A helical minibinder against a bacterial SCP2 domain

A tryptophan on one helix of this bacterial SCP2 domain-containing protein offers a binder the largest aromatic side chain available, in a site that is also rich in arginines.

The target sequence is: MMETFVSRLPAVVNNDPEFANVARFFSADILLECGAKQWLVHVRDGRVAGALGAPRFDTPWDFALRAPEDVWERFTRTLPPPLFTDIWALRMRVPEFRWEGNTLLAVRHARAVARMLELLRTCREQSDGRD

The starting minibinder is: RNLTKEEKKEFRRLMKEAKDFFAQALKALKEDKPKMFADLKDEYESGAGGLTDAEYAKKVEDLKEYTKMSVADLKDHEAKYLNSIRAEFS

In silico complex, binder last:
Amino acid sequence: MMETFVSRLPAVVNNDPEFANVARFFSADILLECGAKQWLVHVRDGRVAGALGAPRFDTPWDFALRAPEDVWERFTRTLPPPLFTDIWALRMRVPEFRWEGNTLLAVRHARAVARMLELLRTCREQSDGRD
Amino acid sequence: RNLTKEEKKEFRRLMKEAKDFFAQALKALKEDKPKMFADLKDEYESGAGGLTDAEYAKKVEDLKEYTKMSVADLKDHEAKYLNSIRAEFS
């Protein structure tokens, strides 16, 4: 599930004009965790430079977004259920969803972080559309 | 509809937690803003990014708009989330 979405993420994000605008001052190494699986997403000045699976346990990152697979599944639906529509509701009301590390960096660039996660829905739609 | 005492308590708790979170986030964002400008200035003065004077001036203006939009976006997210709580308990 998330493997497919994250593999599409660099192309989808880097072709999104809204992300280019809202992330133009955003650089971060982001750990995405879905259940037992992890990816390191490298963002540099509003572009995803890489999205690498299974990072070594000691690889540094700026902040992490962690949740079980079922939370990511609900968030990435075209019509997410209540509380799963945006990252603020997710952060505030879904205890299994965690922002960890340099959360000030994530808040500083909250629209960029929110847009990148919204674009996971686009990644899912492209996956489902191939079926 | 008439809320129970327990529902009123939960509503007040959720509203307070949200307001406290966004107030703290907005304060942190405001306090962090001068650092963003200082970092851009340091990049320009060190020559690290190879910025011309004109490019630096344009990036400064763009950063002003970016930080203004960041504050507005966070306030908009707060307003929408508070309204979603109100709708949940209406």
């Amino acid at each position: 599930m998330m493997e497919t979405f994250v593999s599409r993420l660099p192309a989808v994000v880097n072709n999104d004009p809204e992300f280019a605008n809202v992330a133009r001052f955003f650089s971060a190494d982001i750990l995405l965790e879905c259940g037992a699986k992890q990816w390191l997403v490298h963002v540099r000045d509003g572009r995803v430079a890489g999205a690498l699976g299974a990072p070594r346990f000691d690889t540094p990152w700026d902040f992490a977004l962690r949740a079980p697979e079922d939370v990511w599944e609900r968030f990435t639906r075209t019509l997410p259920p209540p509380l799963f529509t945006d990252i603020w509701a997710l952060r505030m009301r879904v205890p299994e969803f965690r922002w960890e590390g340099n959360t000030l960096l994530a808040v500083r660039h909250a629209r960029a972080v929110a847009r990148m996660l919204e674009l996971l829905r686009t990644c899912r739609e492209q996956s489902d559309g191939r079926d | 509809r008439n809320l129970t005492k327990e529902e009123k308590k939960e509503f007040r708790r959720l509203m307070k937690e949200a307001k406290d979170f966004f107030a703290q986030a907005l304060k942190a964002l405001k306090e962090d803003k001068p650092k963003m400008f200082a970092d851009l200035k340091d990049e320009y003065e060190s020559g690290a990014g190879g910025l011309t004077d004109a490019e630096y001036a344009k990036k400064v203006e763009d950063l002003k708009e970016y930080t203004k939009m960041s504050v507005a976006d966070l306030k908009d997210h707060e307003a929408k989330y508070l309204n979603s709580i109100r709708a949940e308990f209406s």

Every verdict on binding here, like every structure, comes from computation and not from measurement.

Two binder helices meet the target. From the first, Phe21 and Phe22 lie against the target's Trp88, while Asp32 pairs with its Arg108. From the second, His77 hydrogen-bonds to the same tryptophan and Tyr81 covers the target's Ala89 and Met92. Each step mutates the incumbent, the best design so far, and is compared with it.

L63E, in the second helix, is expected to weaken the complex. The binder's leucine rests on the target's Phe25, whereas glutamate forms a salt bridge with the target's Arg108. The new ion pair may not repay the cost of stripping water from its charges. Leu63 stays.

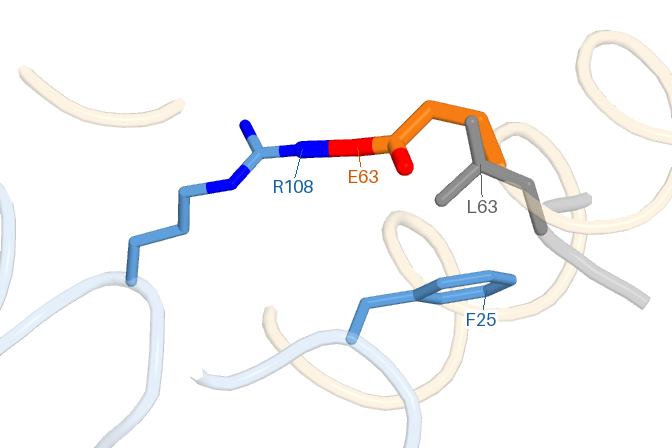
L63E with the target's Phe25 and Arg108, showing the old side chain in gray, the new one in orange and target residues in blue. In every panel, a dashed line is a polar contact in that particular model; only those that persist from model to model count as bonds in the text.

The likely effect of H77I, further along that helix, is stronger predicted binding. Isoleucine gives up histidine's hydrogen bond to the target's Trp88 but still lies against the ring, and the binder's Ala25 gains contact with the target's Val107. This spot appears to value a nonpolar surface over the hydrogen bond. The mutant becomes the incumbent.

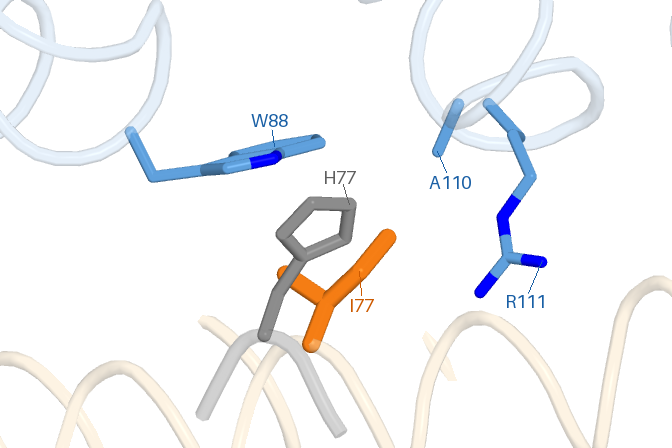
H77I with the target's Trp88, Ala110 and Arg111.

As far as modelled binding goes, D73Q+I77W is neutral. The new tryptophan reaches beyond the target's Trp88 to Ala110, Arg111 and Ala114, while glutamine, a turn earlier, loses aspartate's salt bridge to Arg111. Gain and loss may cancel, and the incumbent stands.

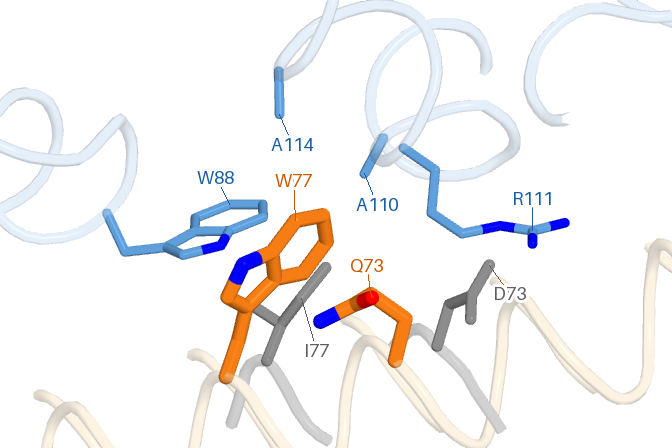
I77W and D73Q with the target's Trp88, Ala110, Arg111 and Ala114.

A25E+Y81I, one mutation in each helix, is predicted to loosen the complex. Glutamate brings a charge against the target's nonpolar Val107, and isoleucine touches the target's Trp88 and Ala89 but loses tyrosine's contact with Met92. Either could be responsible, and neither is kept.

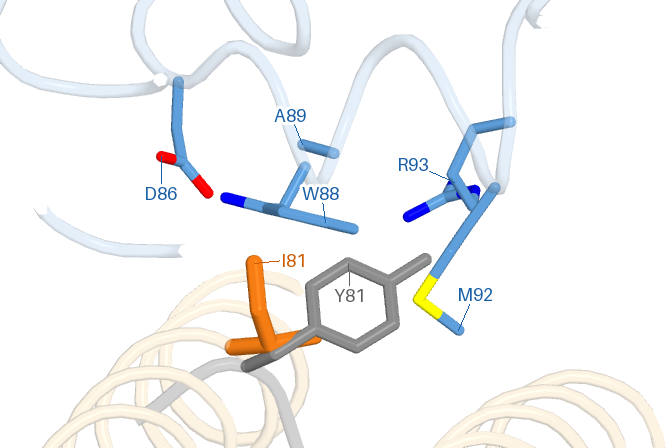
Y81I with the target's Asp86, Trp88, Ala89, Met92 and Arg93.

With D32W, in the first helix, predicted binding gets neither stronger nor weaker. The salt bridge to the target's Arg108 gives way to an indole lying against its Phe25, Arg108 and His109. Broad packing seems able to replace the ion pair without bettering it, so Asp32 remains.

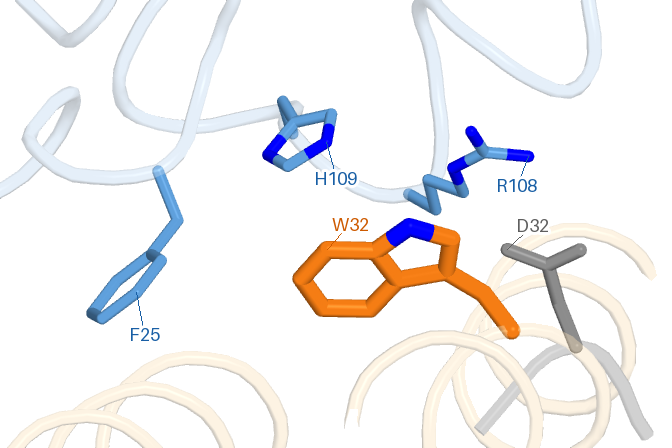
D32W with the target's Phe25, Arg108 and His109.

For computed binding, M36A is neutral. This first-helix methionine leans on the target's Arg108, and alanine makes no lasting contact. The binder's Tyr66 touches that arginine instead, though it loses its hydrogen bonds to the target. Met36 looks dispensable, but the incumbent is unchanged.

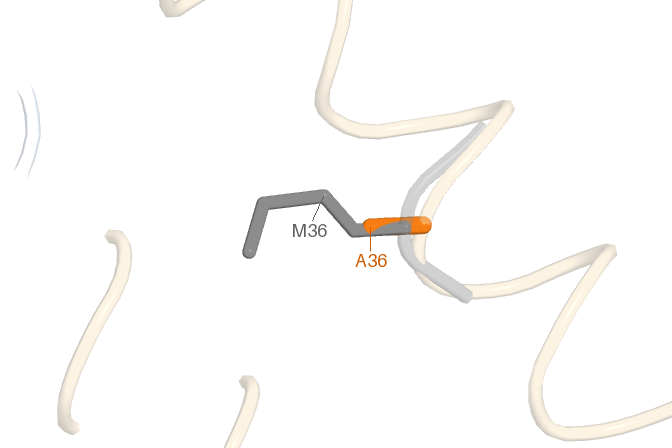
M36A, with the old binder laid onto the new pose and no target residue near enough to draw.

F22H+Y81W is expected to weaken the complex and is set aside. Histidine loses the contact that the binder's Phe22 makes with the target's Trp88, and tryptophan at 81 keeps the target's Met92 but not Ala89. Both thin the same nonpolar patch, a plausible cause of the decline.

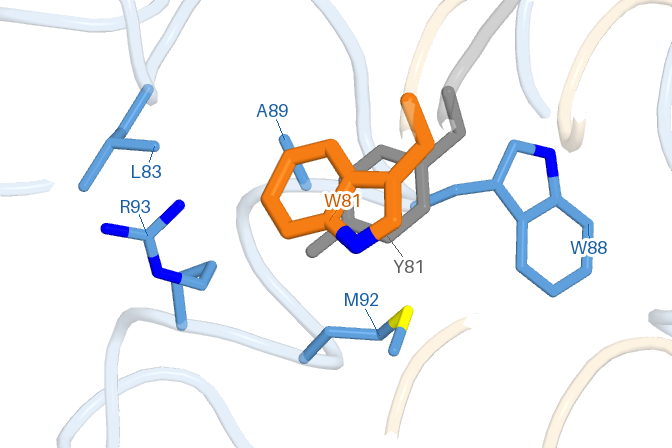
Y81W with the target's Leu83, Trp88, Ala89, Met92 and Arg93.

The predicted effect of L14P+L74A is weaker binding. The binder's Leu14 lies along the target's Arg93 and its Leu74 against Val107, and neither replacement holds its contact. Proline may also disturb the first helix, since it lacks a backbone amide hydrogen. Both leucines stay.

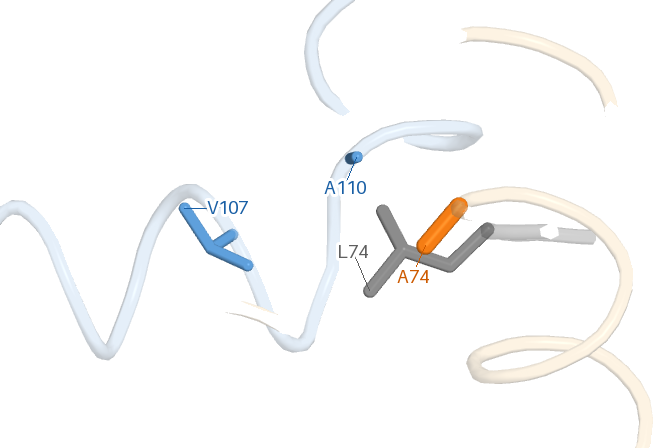
L74A with the target's Val107 and Ala110.

As for F22E+A28L, both in the first helix, the model finds the pair detrimental. Glutamate abandons the target's Trp88, and leucine, despite its size, only grazes the Leu104 that alanine touches. The loss of an aromatic partner for the tryptophan is a reasonable suspect, though not an isolated one. The pair is dropped.

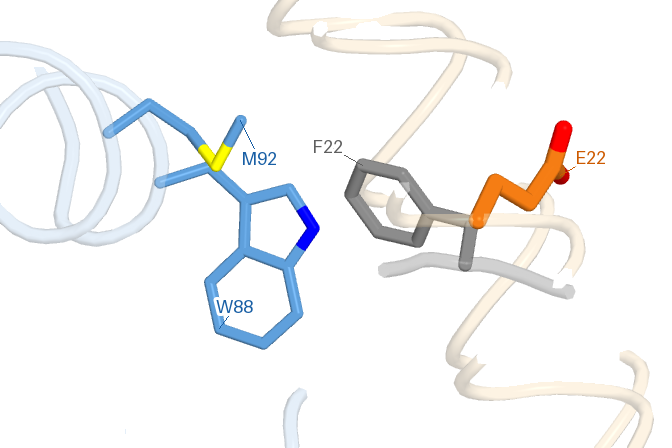
F22E with the target's Trp88 and Met92.

Y81W on its own is expected to weaken the complex. The indole keeps tyrosine's contacts with the target's Ala89 and Met92 and adds Arg93, so the contacts do not explain the result. Tyr81 is retained, and this mutation may account for part of the F22H+Y81W decline.

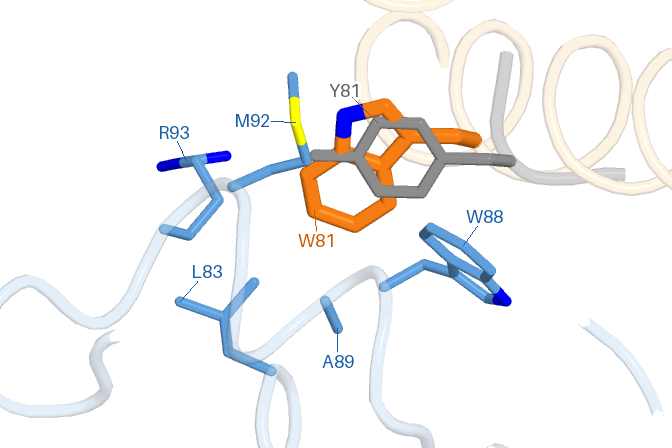
Y81W with the target's Leu83, Trp88, Ala89, Met92 and Arg93.

The likely effect of A25P+Y81M is a fall in predicted binding. Proline still touches the target's Val107 but may strain the first helix, while methionine keeps the target's Ala89 and Met92 and adds Trp88. Position 81 may need tyrosine's particular shape more than nonpolar bulk. The incumbent holds.

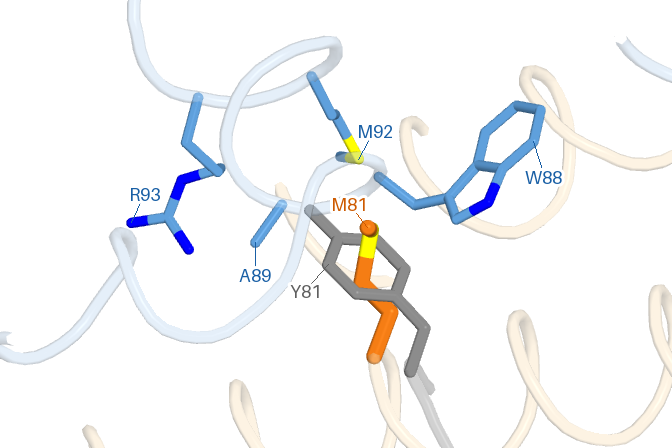
Y81M with the target's Trp88, Ala89, Met92 and Arg93.

In terms of modelled binding, L14G+D73S is detrimental. Glycine, a poor helix former, leaves the target's Arg93 without its leucine partner, and serine touches the target's Arg111 but cannot form a salt bridge. The cost cannot be divided between them, and both are discarded.

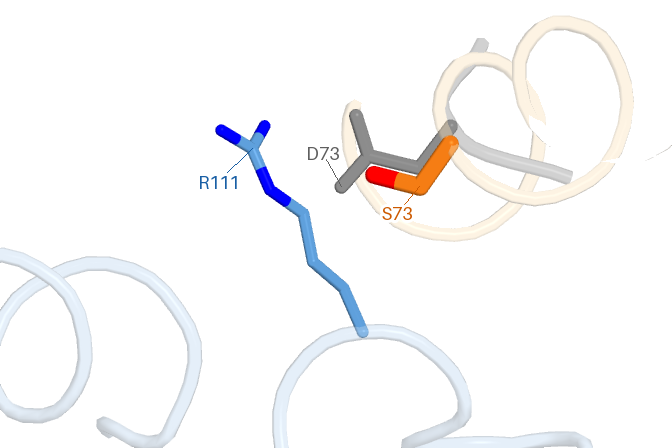
D73S with the target's Arg111.

L63Y+I77F is expected to strengthen the complex. Tyrosine at 63 makes no lasting contact, and the binder's Glu65 now meets the target's Phe25. Phenylalanine at 77 extends from the target's Trp88 to Ala110 and Arg111. Its wider nonpolar face is the more natural explanation, although the mutations arrive together. Both enter the incumbent.

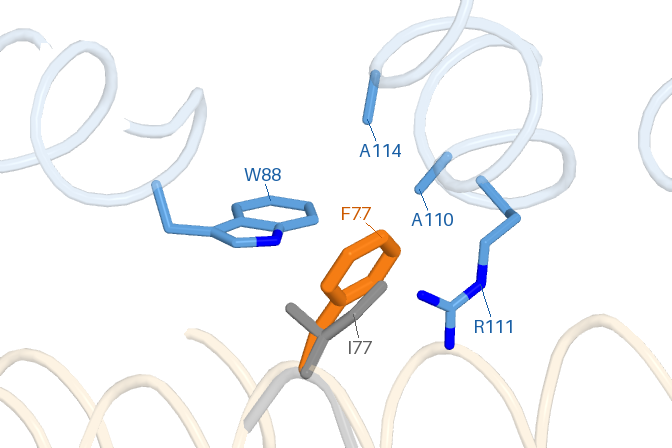
I77F with the target's Trp88, Ala110, Arg111 and Ala114.

With Y66E+S84K, both in the second helix, predicted binding gets stronger. Glutamate preserves tyrosine's contacts with the target's Phe25, Arg108 and His109 and adds a hydrogen bond to the histidine. Lysine forms a salt bridge with the target's Asp86, where serine had no steady partner, and the binder's Lys80 no longer sits close to the like-charged Arg111 of the target. Better charge matching probably helps, and the pair is carried forward.

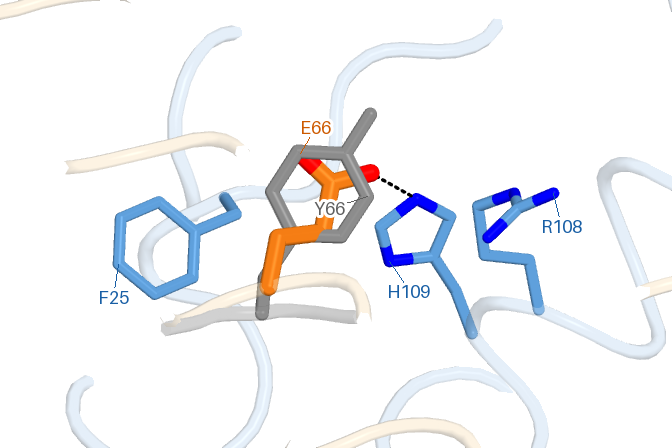
Y66E with the target's Phe25, Arg108 and His109.

As far as computed binding goes, E17K is neutral. This first-helix glutamate only brushes the target's Met92 and Arg93, whereas lysine lies against Met92 and hydrogen-bonds to its backbone. Such a bond may be worth little more than the one to water that it replaces. Glu17 stays.

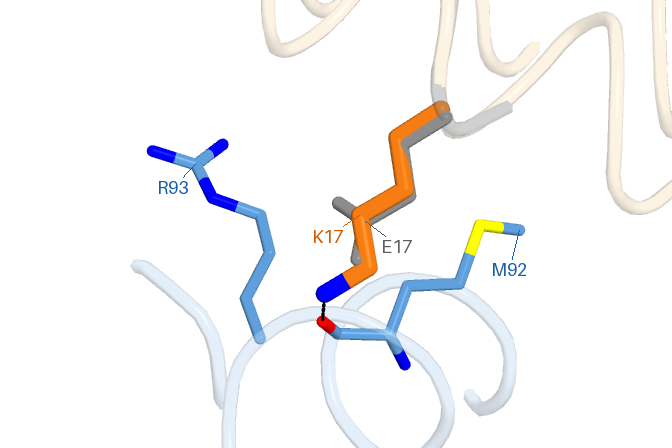
E17K with the target's Met92 and Arg93.

D73N+F77M is expected to leave the complex about as stable as before. Methionine meets the same target residues as phenylalanine, Trp88, Ala110 and Arg111, while asparagine touches Arg111 without the salt bridge. Neither the aromatic ring nor this ion pair seems indispensable. The incumbent is retained.

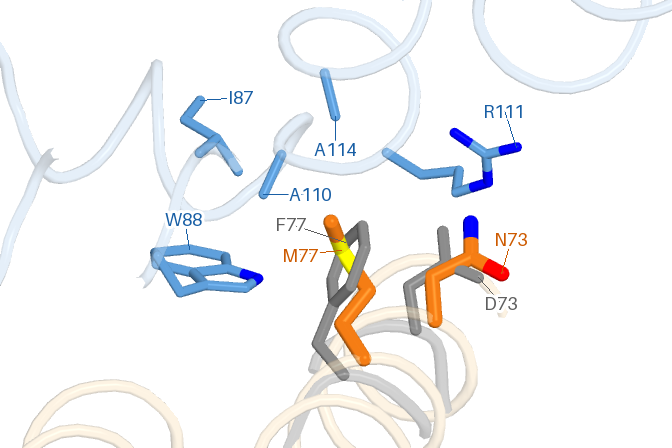
F77M and D73N with the target's Ile87, Trp88, Ala110, Arg111 and Ala114.

The modelled effect of L29I+L74F is weaker binding. Isoleucine in the first helix trades the target's Leu104 for Val107 and gains a backbone hydrogen bond with Arg108. Phenylalanine adds the target's Ala110 to leucine's contacts with Trp88 and Val107. These gains do not explain the decline, which may reflect poorer shape fit. Neither mutation is adopted.

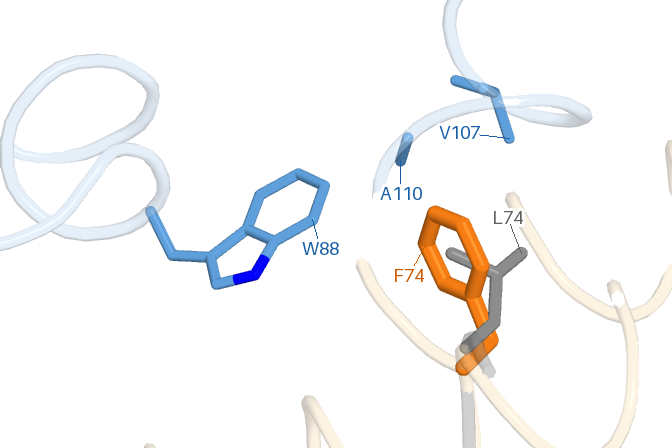
L74F with the target's Trp88, Val107 and Ala110.

For predicted binding, L14Y+D73Y is severely detrimental. Tyrosine at 14 still meets the target's Arg93. Tyrosine at 73 hydrogen-bonds to the target's Trp88 and reaches Ala110, but both the binder's Asp73 and Asp76 salt bridges to Arg111 are gone. The binder's Phe22 also loses Trp88, and its Phe77 loses Ala110. The added bulk may displace neighbouring contacts, and the pair is rejected.

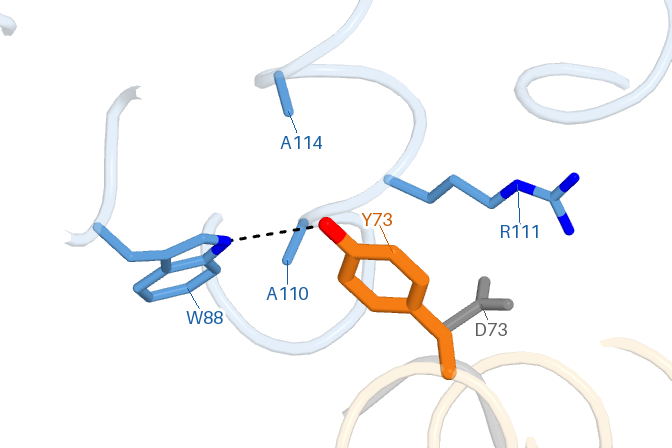
D73Y with the target's Trp88, Ala110, Arg111 and Ala114.

A28D+Y63L is expected to leave the complex essentially unchanged, and the incumbent stands. Aspartate, like alanine, merely skims the target's Leu104, and neither tyrosine nor leucine at 63 holds a target contact. This supports, without proving, the idea that Phe77 supplied the gain in L63Y+I77F.

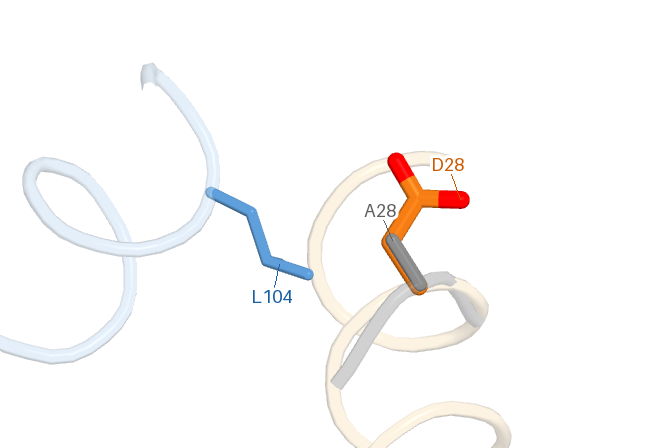
A28D with the target's Leu104.

The best design overall is the one reached with Y66E+S84K. It differs from the start by L63Y+Y66E+H77F+S84K and is predicted to bind far better, with a confidently modelled interface.

Its sequence is: RNLTKEEKKEFRRLMKEAKDFFAQALKALKEDKPKMFADLKDEYESGAGGLTDAEYAKKVEDYKEETKMSVADLKDFEAKYLNKIRAEFS

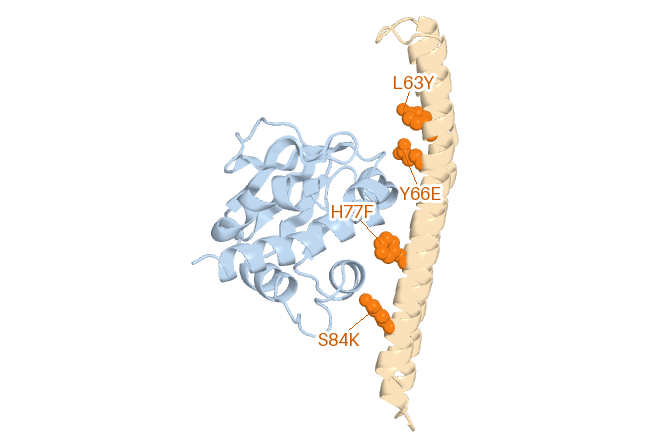
The whole final complex, with the target in pale blue, the binder in pale orange and side chains that differ from the start as orange spheres.

The predictions favor a nonpolar enclosure for the target's Trp88, built from the binder's Phe21, Phe22, Leu74, Phe77 and Tyr81. Position 77 does better with isoleucine than histidine, and the best design uses phenylalanine, with methionine a plausible alternative. Position 81 prefers tyrosine to everything tried. Leucines at 14 and 29 rest against the target's Arg93 and Arg108. Every variant altering binder position 14, 22, 25, 29 or 74 fares worse, though always with a second mutation present.

Around this core, the predictions favor complementary charges. The binder's Glu65, Asp32 and Glu88 meet the target's Arg24, Arg108 and Arg93 respectively, and its Asp73 and Asp76 flank Arg111. The binder's Glu66 hydrogen-bonds to the target's His109, and its Lys84 pairs with Asp86. Individual ion pairs can be exchangeable, and binder positions 17, 32 and 36 tolerate the single changes tried. The models argue against glutamate at 63 and, less directly, against polar replacements at 22, proline or glycine in the first helix, and bulky rings at 14, 73 or 74. Extra contacts alone are no assurance of stronger predicted binding.